# Side-chain swaps in a minibinder against methylenetetrahydrofolate reductase

The starting design was a 92-residue minibinder aimed at a bacterial methylenetetrahydrofolate reductase, an enzyme of folate metabolism.

Target sequence: MANPFADPFDYRVTRLSKKVAAGAEFVQTQCIYNLKRFKEWVNRVRERGLDKKVYILGGVTPLKSARMAEYMSKQVAGMDVPDDIIDRMKGVEPKEQRREGIKIAVETIMALKYMEGVHGVHIMAIEWEDIVPQIVEEAGLYPRPKTSEE

Starting binder: MSVYEKLGISTAYGKMIVMELLKKYTLEELERMSKDELQRLVLEQLFKVYAFNSEAFEEFKRGFEKGEWELEFDSDPEDNLIVIRRKKKKRR

The predicted pose of the binder on its target:
Amino acid sequence: MANPFADPFDYRVTRLSKKVAAGAEFVQTQCIYNLKRFKEWVNRVRERGLDKKVYILGGVTPLKSARMAEYMSKQVAGMDVPDDIIDRMKGVEPKEQRREGIKIAVETIMALKYMEGVHGVHIMAIEWEDIVPQIVEEAGLYPRPKTSEE
Amino acid sequence: MSVYEKLGISTAYGKMIVMELLKKYTLEELERMSKDELQRLVLEQLFKVYAFNSEAFEEFKRGFEKGEWELEFDSDPEDNLIVIRRKKKKRR
Repeated sequence: MANPFADPFDYRVTRLSKKVAAGAEFVQTQCIYNLKRFKEWVNRVRERGLDKKVYILGGVTPLKSARMAEYMSKQVAGMDVPDDIIDRMKGVEPKEQRREGIKIAVETIMALKYMEGVHGVHIMAIEWEDIVPQIVEEAGLYPRPKTSEE
Repeated sequence: MSVYEKLGISTAYGKMIVMELLKKYTLEELERMSKDELQRLVLEQLFKVYAFNSEAFEEFKRGFEKGEWELEFDSDPEDNLIVIRRKKKKRR
């Protein structure tokens, strides 16, 4: 039972622990924009040894615009888009915002790549699917393993 | 019962995954599908995972090819997870 005065990371780690006890083998997080907050959660997960019991996949959705960043922050429950990300998107001209969103996505993936306890990413590009190969290339992600016929 | 209700989706993140399905299917087509069929389509989208080494991807791939995975959209105001676990075996 959640304590309303408990540390929110403790609550989230307990939820993961219960899913692992119920047989979870993979979990995918929602879109990650606040790397500091995500890293703290991962640290707590690792202190409990949960990263050795379940594969943790980070969700990444590139931001197309400052308007999208604000929407994700204000209108999507549980989505944490920190002010510096919003300001960074607002700090470039509208025609440059797609490029800035790609940079943020690549930076996020690179941080996750070196984050102990994170086993992969899922990239979901809303109405922007043709950008995924570029993000994959720029982030240096390995190709998915080929079938036995490759 | 709606696609969202069948999948247990109540968050914007889960709805974004359904939006991906709408690129290949009409809403009417998705509404006719069973929960199992819808979960298979979502799992197929998640099959595009980019693992930082091949171990996680190979494990996901094996379970997907054998039809062993089921998923849960674990919605929470503070944290949303997509949980993937093996299906319970049926006796018949």

The binder's second strand paired with the target's strand from Glu25 to Gln28, and an acidic loop before it faced target Arg12, Arg15 and Lys19. Helix 2 lay against target Met124, helix 5 covered target Phe26 and Tyr55, and the loop after helix 4 ran along target His119 to His122.

All structures and binding changes here were computed, and none was confirmed by measurement. Each step made two swaps in the current lead, the best design up to then. Swapped residues are always the binder's.

## Step 1: valine in place of Ala51, asparagine in place of Asp76

Both positions lay in loops. Ala51 grazed target His119 and Gly120, while Asp76 hydrogen-bonded to target Tyr11 and leaned on Arg15. The swaps produced no net change in predicted binding. Val51 reached nothing new and Asn76 lost the hydrogen bond, but binder Glu78 formed a salt bridge to target Arg15, perhaps compensating.

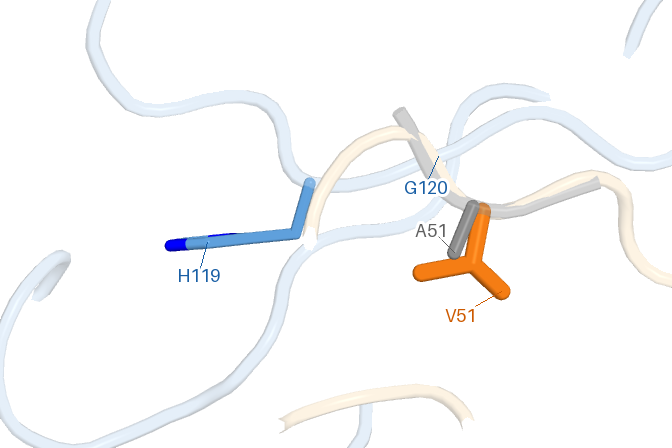
Valine in place of Ala51 near target His119 and Gly120, with the old side chain gray, the new one orange and target residues blue. Here and below, any dashes link polar atoms that lie close in one sampled model; the text follows the consensus of the predictions, so the two can differ.

## Step 2: aspartate in place of Glu20, threonine in place of Phe52

Glu20, in helix 2, touched target Met124 near the like-charged Glu129. Loop residue Phe52 nestled among target Leu112, Lys113, Val118 to Val121 and Leu141. The modelled variant looked like neither a better nor a worse binder. Asp20 behaved like glutamate. Thr52 gave up most of the ring's packing, possibly offsetting this with hydrogen bonds to the target backbone at Val118 and His119.

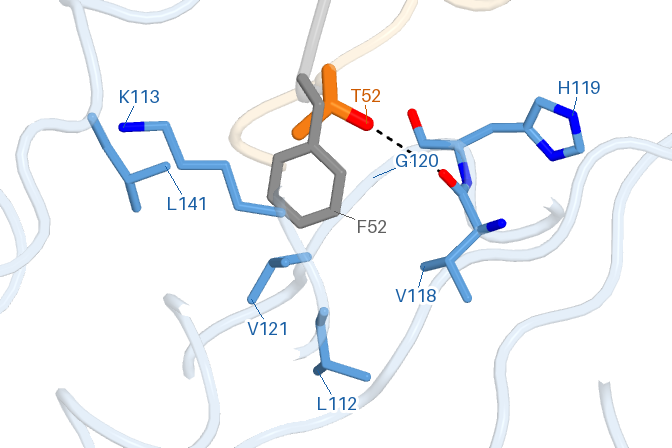
Threonine in place of Phe52, with target Lys113, Val118 and His119.

## Step 3: tyrosine in place of Asp79, glutamine in place of Arg85

Loop residue Asp79 formed salt bridges with target Arg12 and Arg15, while Arg85, in strand 2, skimmed target Ala22 to Glu25. The computed call on binding was neutral. Gln85 stayed peripheral, and Tyr79 lay against target Trp41, so aromatic packing may have replaced the lost charge pairs.

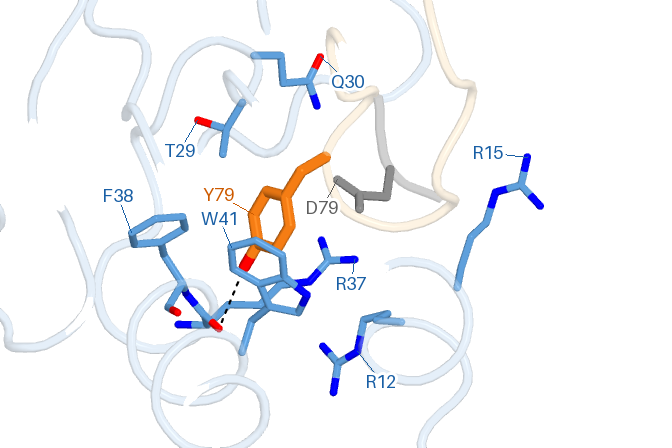
Tyrosine in place of Asp79, with target Arg12, Arg15 and Trp41.

## Step 4: methionine in place of Leu46, alanine in place of Val83

Leu46, in helix 4, rested on target His122, and Val83, in strand 2, on target Lys19 and Ala24. The pair was predicted to be neutral for binding. Met46 turned to target Gln28. Ala83 made little contact, but binder Leu81 reached target Leu16, Lys19 and Trp41, plausibly covering the gap.

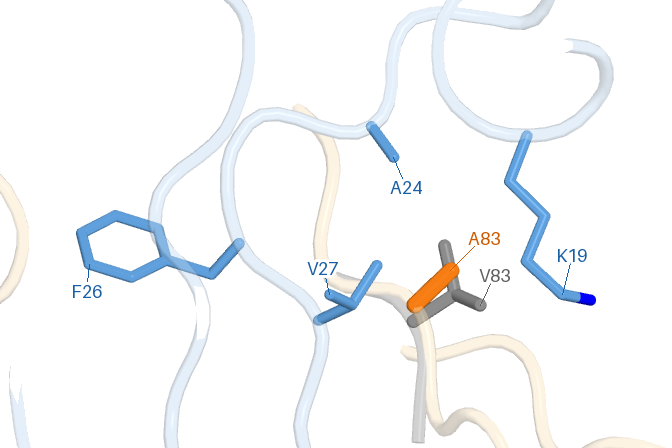
Alanine in place of Val83, with target Lys19 and Ala24.

## Step 5: aspartate in place of Glu55, glutamate in place of Lys61

In helix 5, Glu55 hydrogen-bonded to target Tyr55, and Lys61 had no lasting contact. Predicted affinity was similar to the current lead's. The shorter Asp55 lost the bond and Glu61 remained free, suggesting that neither position contributed much here.

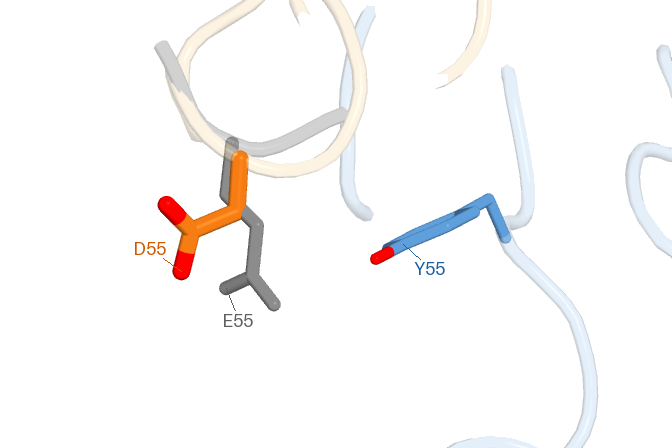
Aspartate in place of Glu55, with target Tyr55.

## Step 6: leucine in place of Ile82, asparagine in place of Arg86

In strand 2, Ile82 met target Gln28 through backbone and side chain, and Arg86 formed a salt bridge with target Glu25. Modelled binding showed no net change. Leu82 kept only the backbone bond. Asn86 lost the bridge, but binder Lys89 took it over, which may have limited the cost.

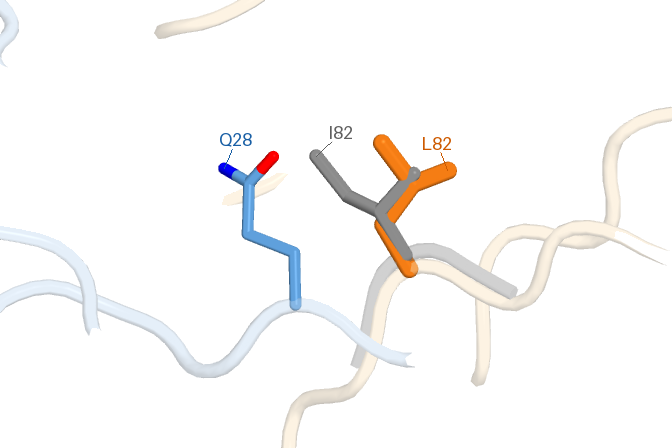
Leucine in place of Ile82, with target Gln28.

## Step 7: tyrosine in place of Phe57, alanine in place of Val83

Phe57, in helix 5, lay against target Arg144 and Pro145, and Val83 against target Lys19 and Ala24. The variant looked level with the current lead in the predictions. Tyr57 held no stable contact, a loss with no evident cost. Ala83 still touched target Lys19, and binder Leu81 again gained packing nearby.

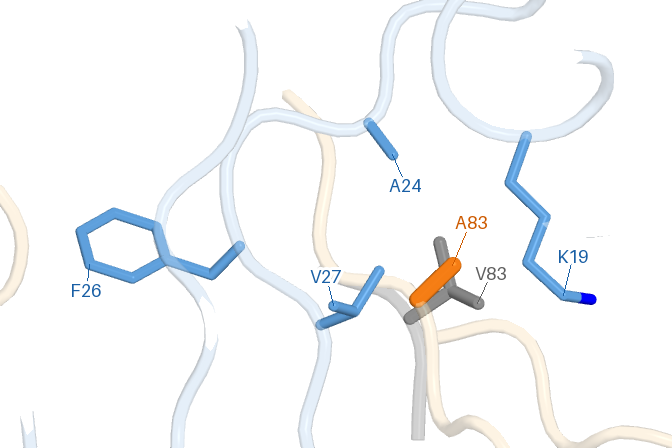
Alanine in place of Val83, with target Lys19, Ala24, Phe26 and Val27.

## Step 8: glutamate in place of Asp76, glutamine in place of Leu81

Asp76 contacted target Tyr11 and Arg15, while Leu81, in strand 2, touched target Thr29. The predicted effect on binding was neutral. Glu76 kept its packing but lost the hydrogen bond to Tyr11. Gln81 bonded to target Lys19 and touched Val27, apparently an even trade.

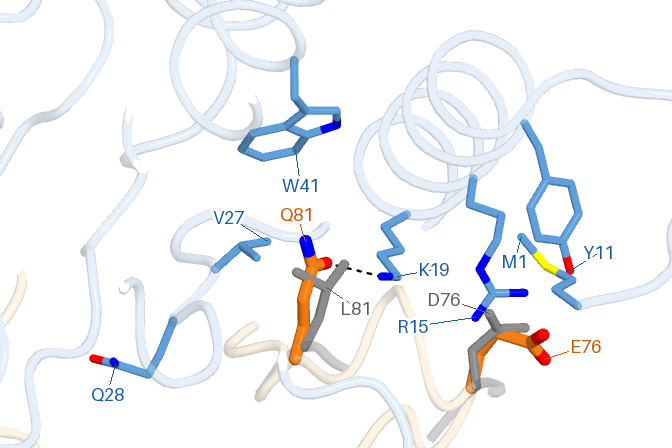
Glutamine in place of Leu81 and glutamate in place of Asp76, with target Tyr11, Arg15, Lys19 and Val27.

## Step 9: arginine in place of Leu46, glutamate in place of Ala56

Leu46 sat on target His122, and Ala56, in helix 5, on target Tyr55. These swaps were predicted to be detrimental to binding. Arg46 hydrogen-bonded to His122 and Glu56 reached target His119, yet binder Glu59 slipped off target Phe26 and Tyr55. Partly burying charged groups may have cost more than the new contacts returned, though neither swap could be blamed alone. Both were discarded.

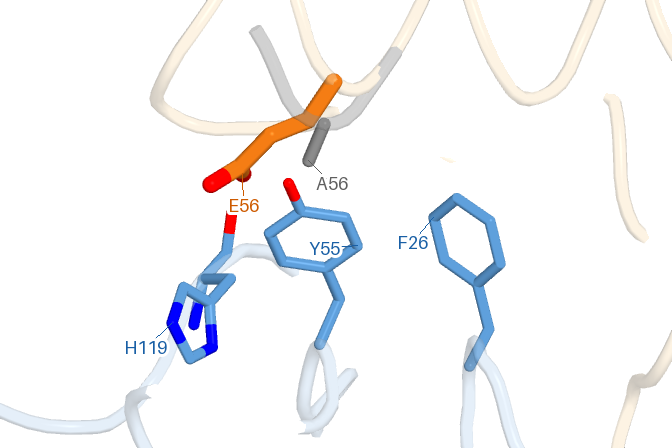
Glutamate in place of Ala56, with target Phe26, Tyr55 and His119.

## Step 10: glutamine in place of Glu20, phenylalanine in place of Glu72

Glu20 lay near target Glu129, and Glu72, in strand 1, formed a salt bridge with target Lys19. Computed affinity was similar to the current lead's. Gln20 removed the like-charge pairing, while Phe72 lost the bridge and found no partner. The two effects may have cancelled.

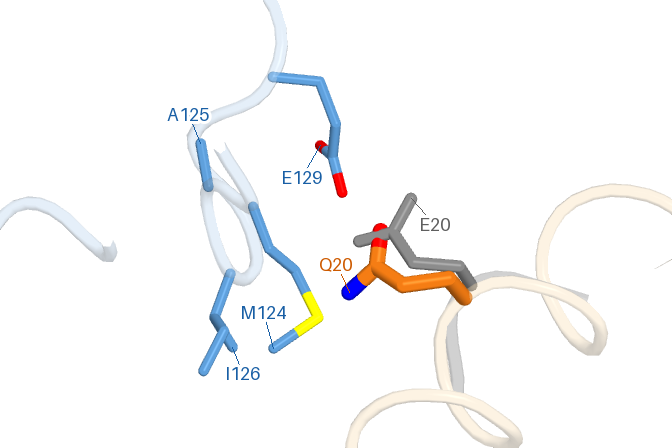
Glutamine in place of Glu20, with target Met124 and Glu129.

## Step 11: tyrosine in place of both Met16 and Phe52

Met16, in helix 2, touched target Met72, Met124 and Ile126, and Phe52 filled the site between target Leu112 and Leu141. The swaps produced neither gain nor loss in predicted binding. Tyr16 lost Met72, while Tyr52 kept most of its packing and bonded to the backbone of target Leu112. Both sites seemed to have room for tyrosine.

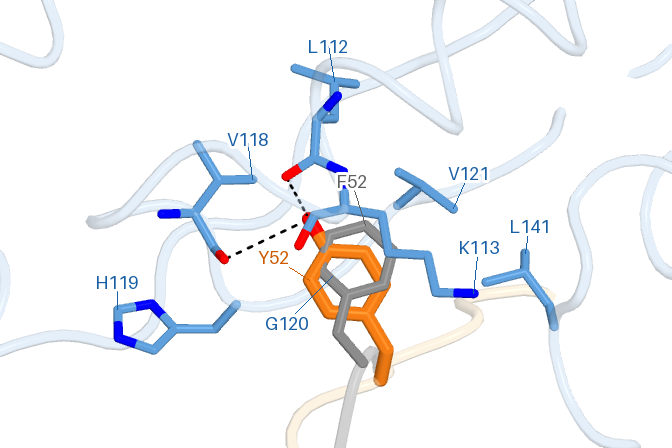
Tyrosine in place of Phe52, with target Leu112, Lys113 and Leu141.

## Step 12: valine in place of Met16, glutamine in place of Glu59

Met16 lay on the target's methionine-rich patch. Glu59, in helix 5, touched target Phe26 and Tyr55 near the acidic Glu25. The modelled variant looked no better or worse than the current lead. Val16 retained target Met124 and Ile126. Gln59 shed the like charge but lost Phe26, possibly balancing out.

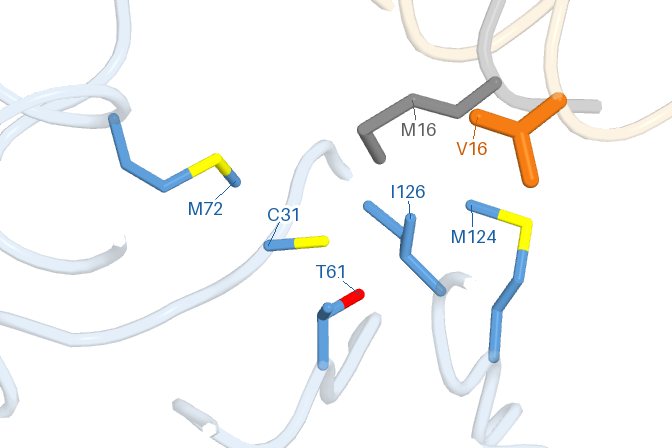
Valine in place of Met16, with target Met72, Met124 and Ile126.

## Step 13: serine in place of Val49, isoleucine in place of Ala51

In the loop after helix 4, Val49 rested on target Leu57, and Ala51 only brushed target His119 and Gly120. The computed call was favorable, and this variant became the current lead.

Ser49 hydrogen-bonded to target His122, while Ile51 took over Leu57. Binder Asn53 and Ala56 also gained packing on target His119 and Phe26, respectively. The loop probably benefited from adding a polar bond while keeping leucine covered, a reach that valine at 51 had lacked in step 1. Neither swap was tested alone.

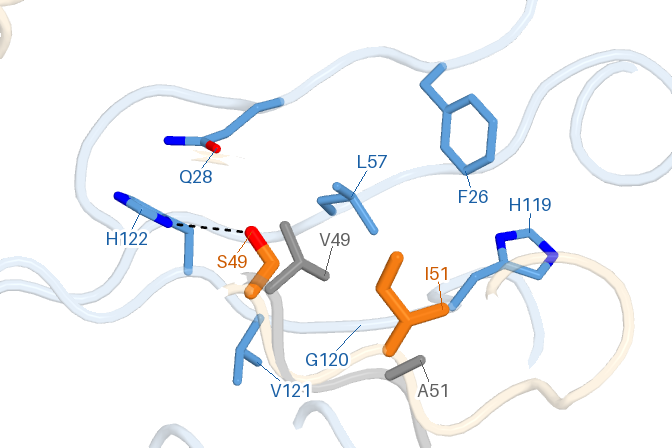
Serine in place of Val49 and isoleucine in place of Ala51, with target Leu57 and His122.

## Step 14: phenylalanine in place of Met16, asparagine in place of Val83

Met16 still touched target Met72, Met124 and Ile126, and Val83 touched target Lys19 and Ala24. The pair was predicted to be neutral for binding and was not kept. Phe16 preserved methionine's partners and Asn83 retained Lys19, again suggesting two accommodating positions.

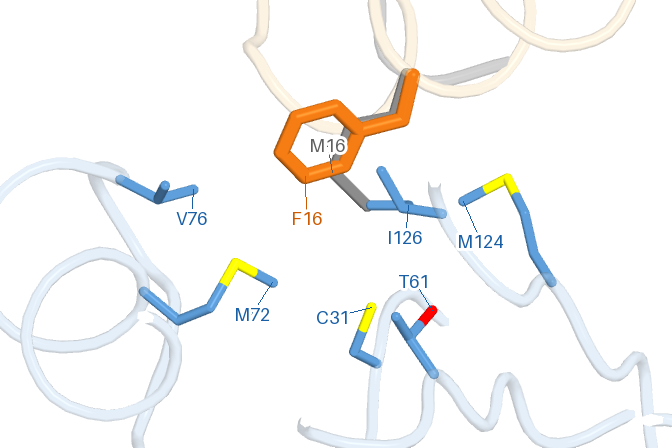
Phenylalanine in place of Met16, with target Met72, Met124 and Ile126.

## Step 15: leucine in place of Tyr13, isoleucine in place of Leu46

Tyr13, in helix 2, hydrogen-bonded to target Gln28 and the Thr29 backbone, and lay against Gln30 and Cys31. Leu46 touched target His122. Predicted affinity was higher than the current lead's, so both swaps were carried forward.

Leu13 traded the hydrogen bonds for packing on target Met124 and kept Gln30, while Ile46 made only glancing contact. Binder Met16 moved onto target Cys31, binder Glu20 no longer crowded target Glu129, and binder Lys48 and Ser49 made backbone hydrogen bonds to target Arg144. The pair may have let both helices settle more comfortably.

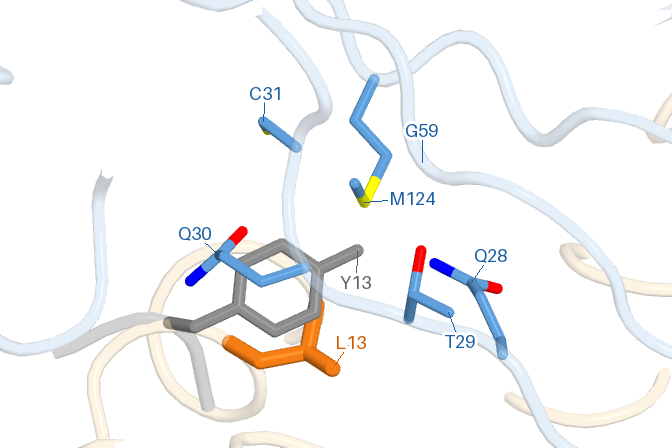
Leucine in place of Tyr13, with target Gln28, Gln30, Cys31 and Met124.

## Step 16: leucine in place of both Tyr50 and Asn53

Loop residue Tyr50 paired its backbone with target Val121 and set its ring among target Ile123, Val136, Leu141 and Arg144. Asn53 packed and paired backbones with target His119. The swaps produced a large loss in predicted binding and were discarded.

Leu50 moved to target Leu57 and His122, and Leu53 to target Lys113. Binder Ile51 took over the bond to Val121, while binder Ser49 lost its packing on His122. The loop appeared to have slipped by one residue, perhaps for want of its aromatic anchor, although the swap at 53 may share responsibility.

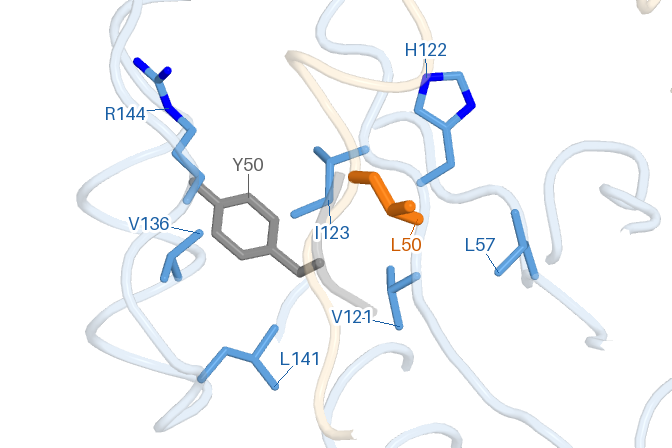
Leucine in place of Tyr50, with target Leu57, Val121, His122, Val136 and Leu141.

## The final design

The best design came from step 15 and carried Leu13, Ile46, Ser49 and Ile51. It was predicted to bind far better than the start, with a confidently modelled interface.

Final binder: MSVYEKLGISTALGKMIVMELLKKYTLEELERMSKDELQRLVLEQIFKSYIFNSEAFEEFKRGFEKGEWELEFDSDPEDNLIVIRRKKKKRR

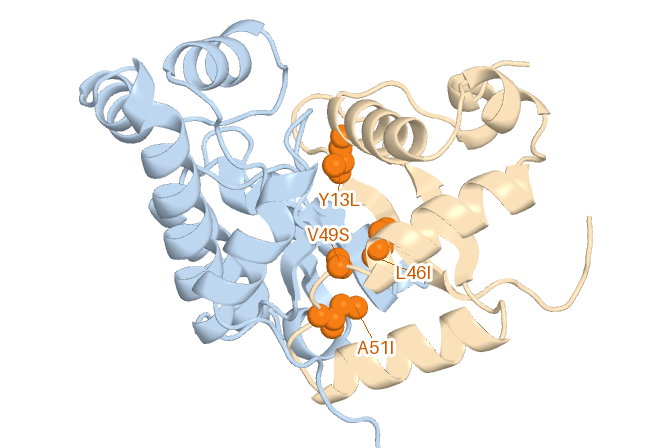
The final complex, with the target pale blue, the binder pale orange and the changed side chains as orange spheres.

## What this target wants

The predictions favored a well-seated binder loop from 49 to 53: a small polar residue at 49 by target Val121 and His122, tyrosine at 50 against target Val136 and Leu141, a hydrophobic residue at 51 long enough to reach target Leu57, and asparagine at 53. They also favored leucine at 13, near target Met124, together with isoleucine at 46.

Backbone pairing through binder 82 and 84 persisted in the final model, as did acidic residues facing target Arg12, Arg15 and Lys19, though individual salt bridges seemed expendable. Binder positions 16, 52 and 83 tolerated varied sizes. The predictions argued against adding charges at 46 and 56 together and, most strongly, against placing leucine at both 50 and 53.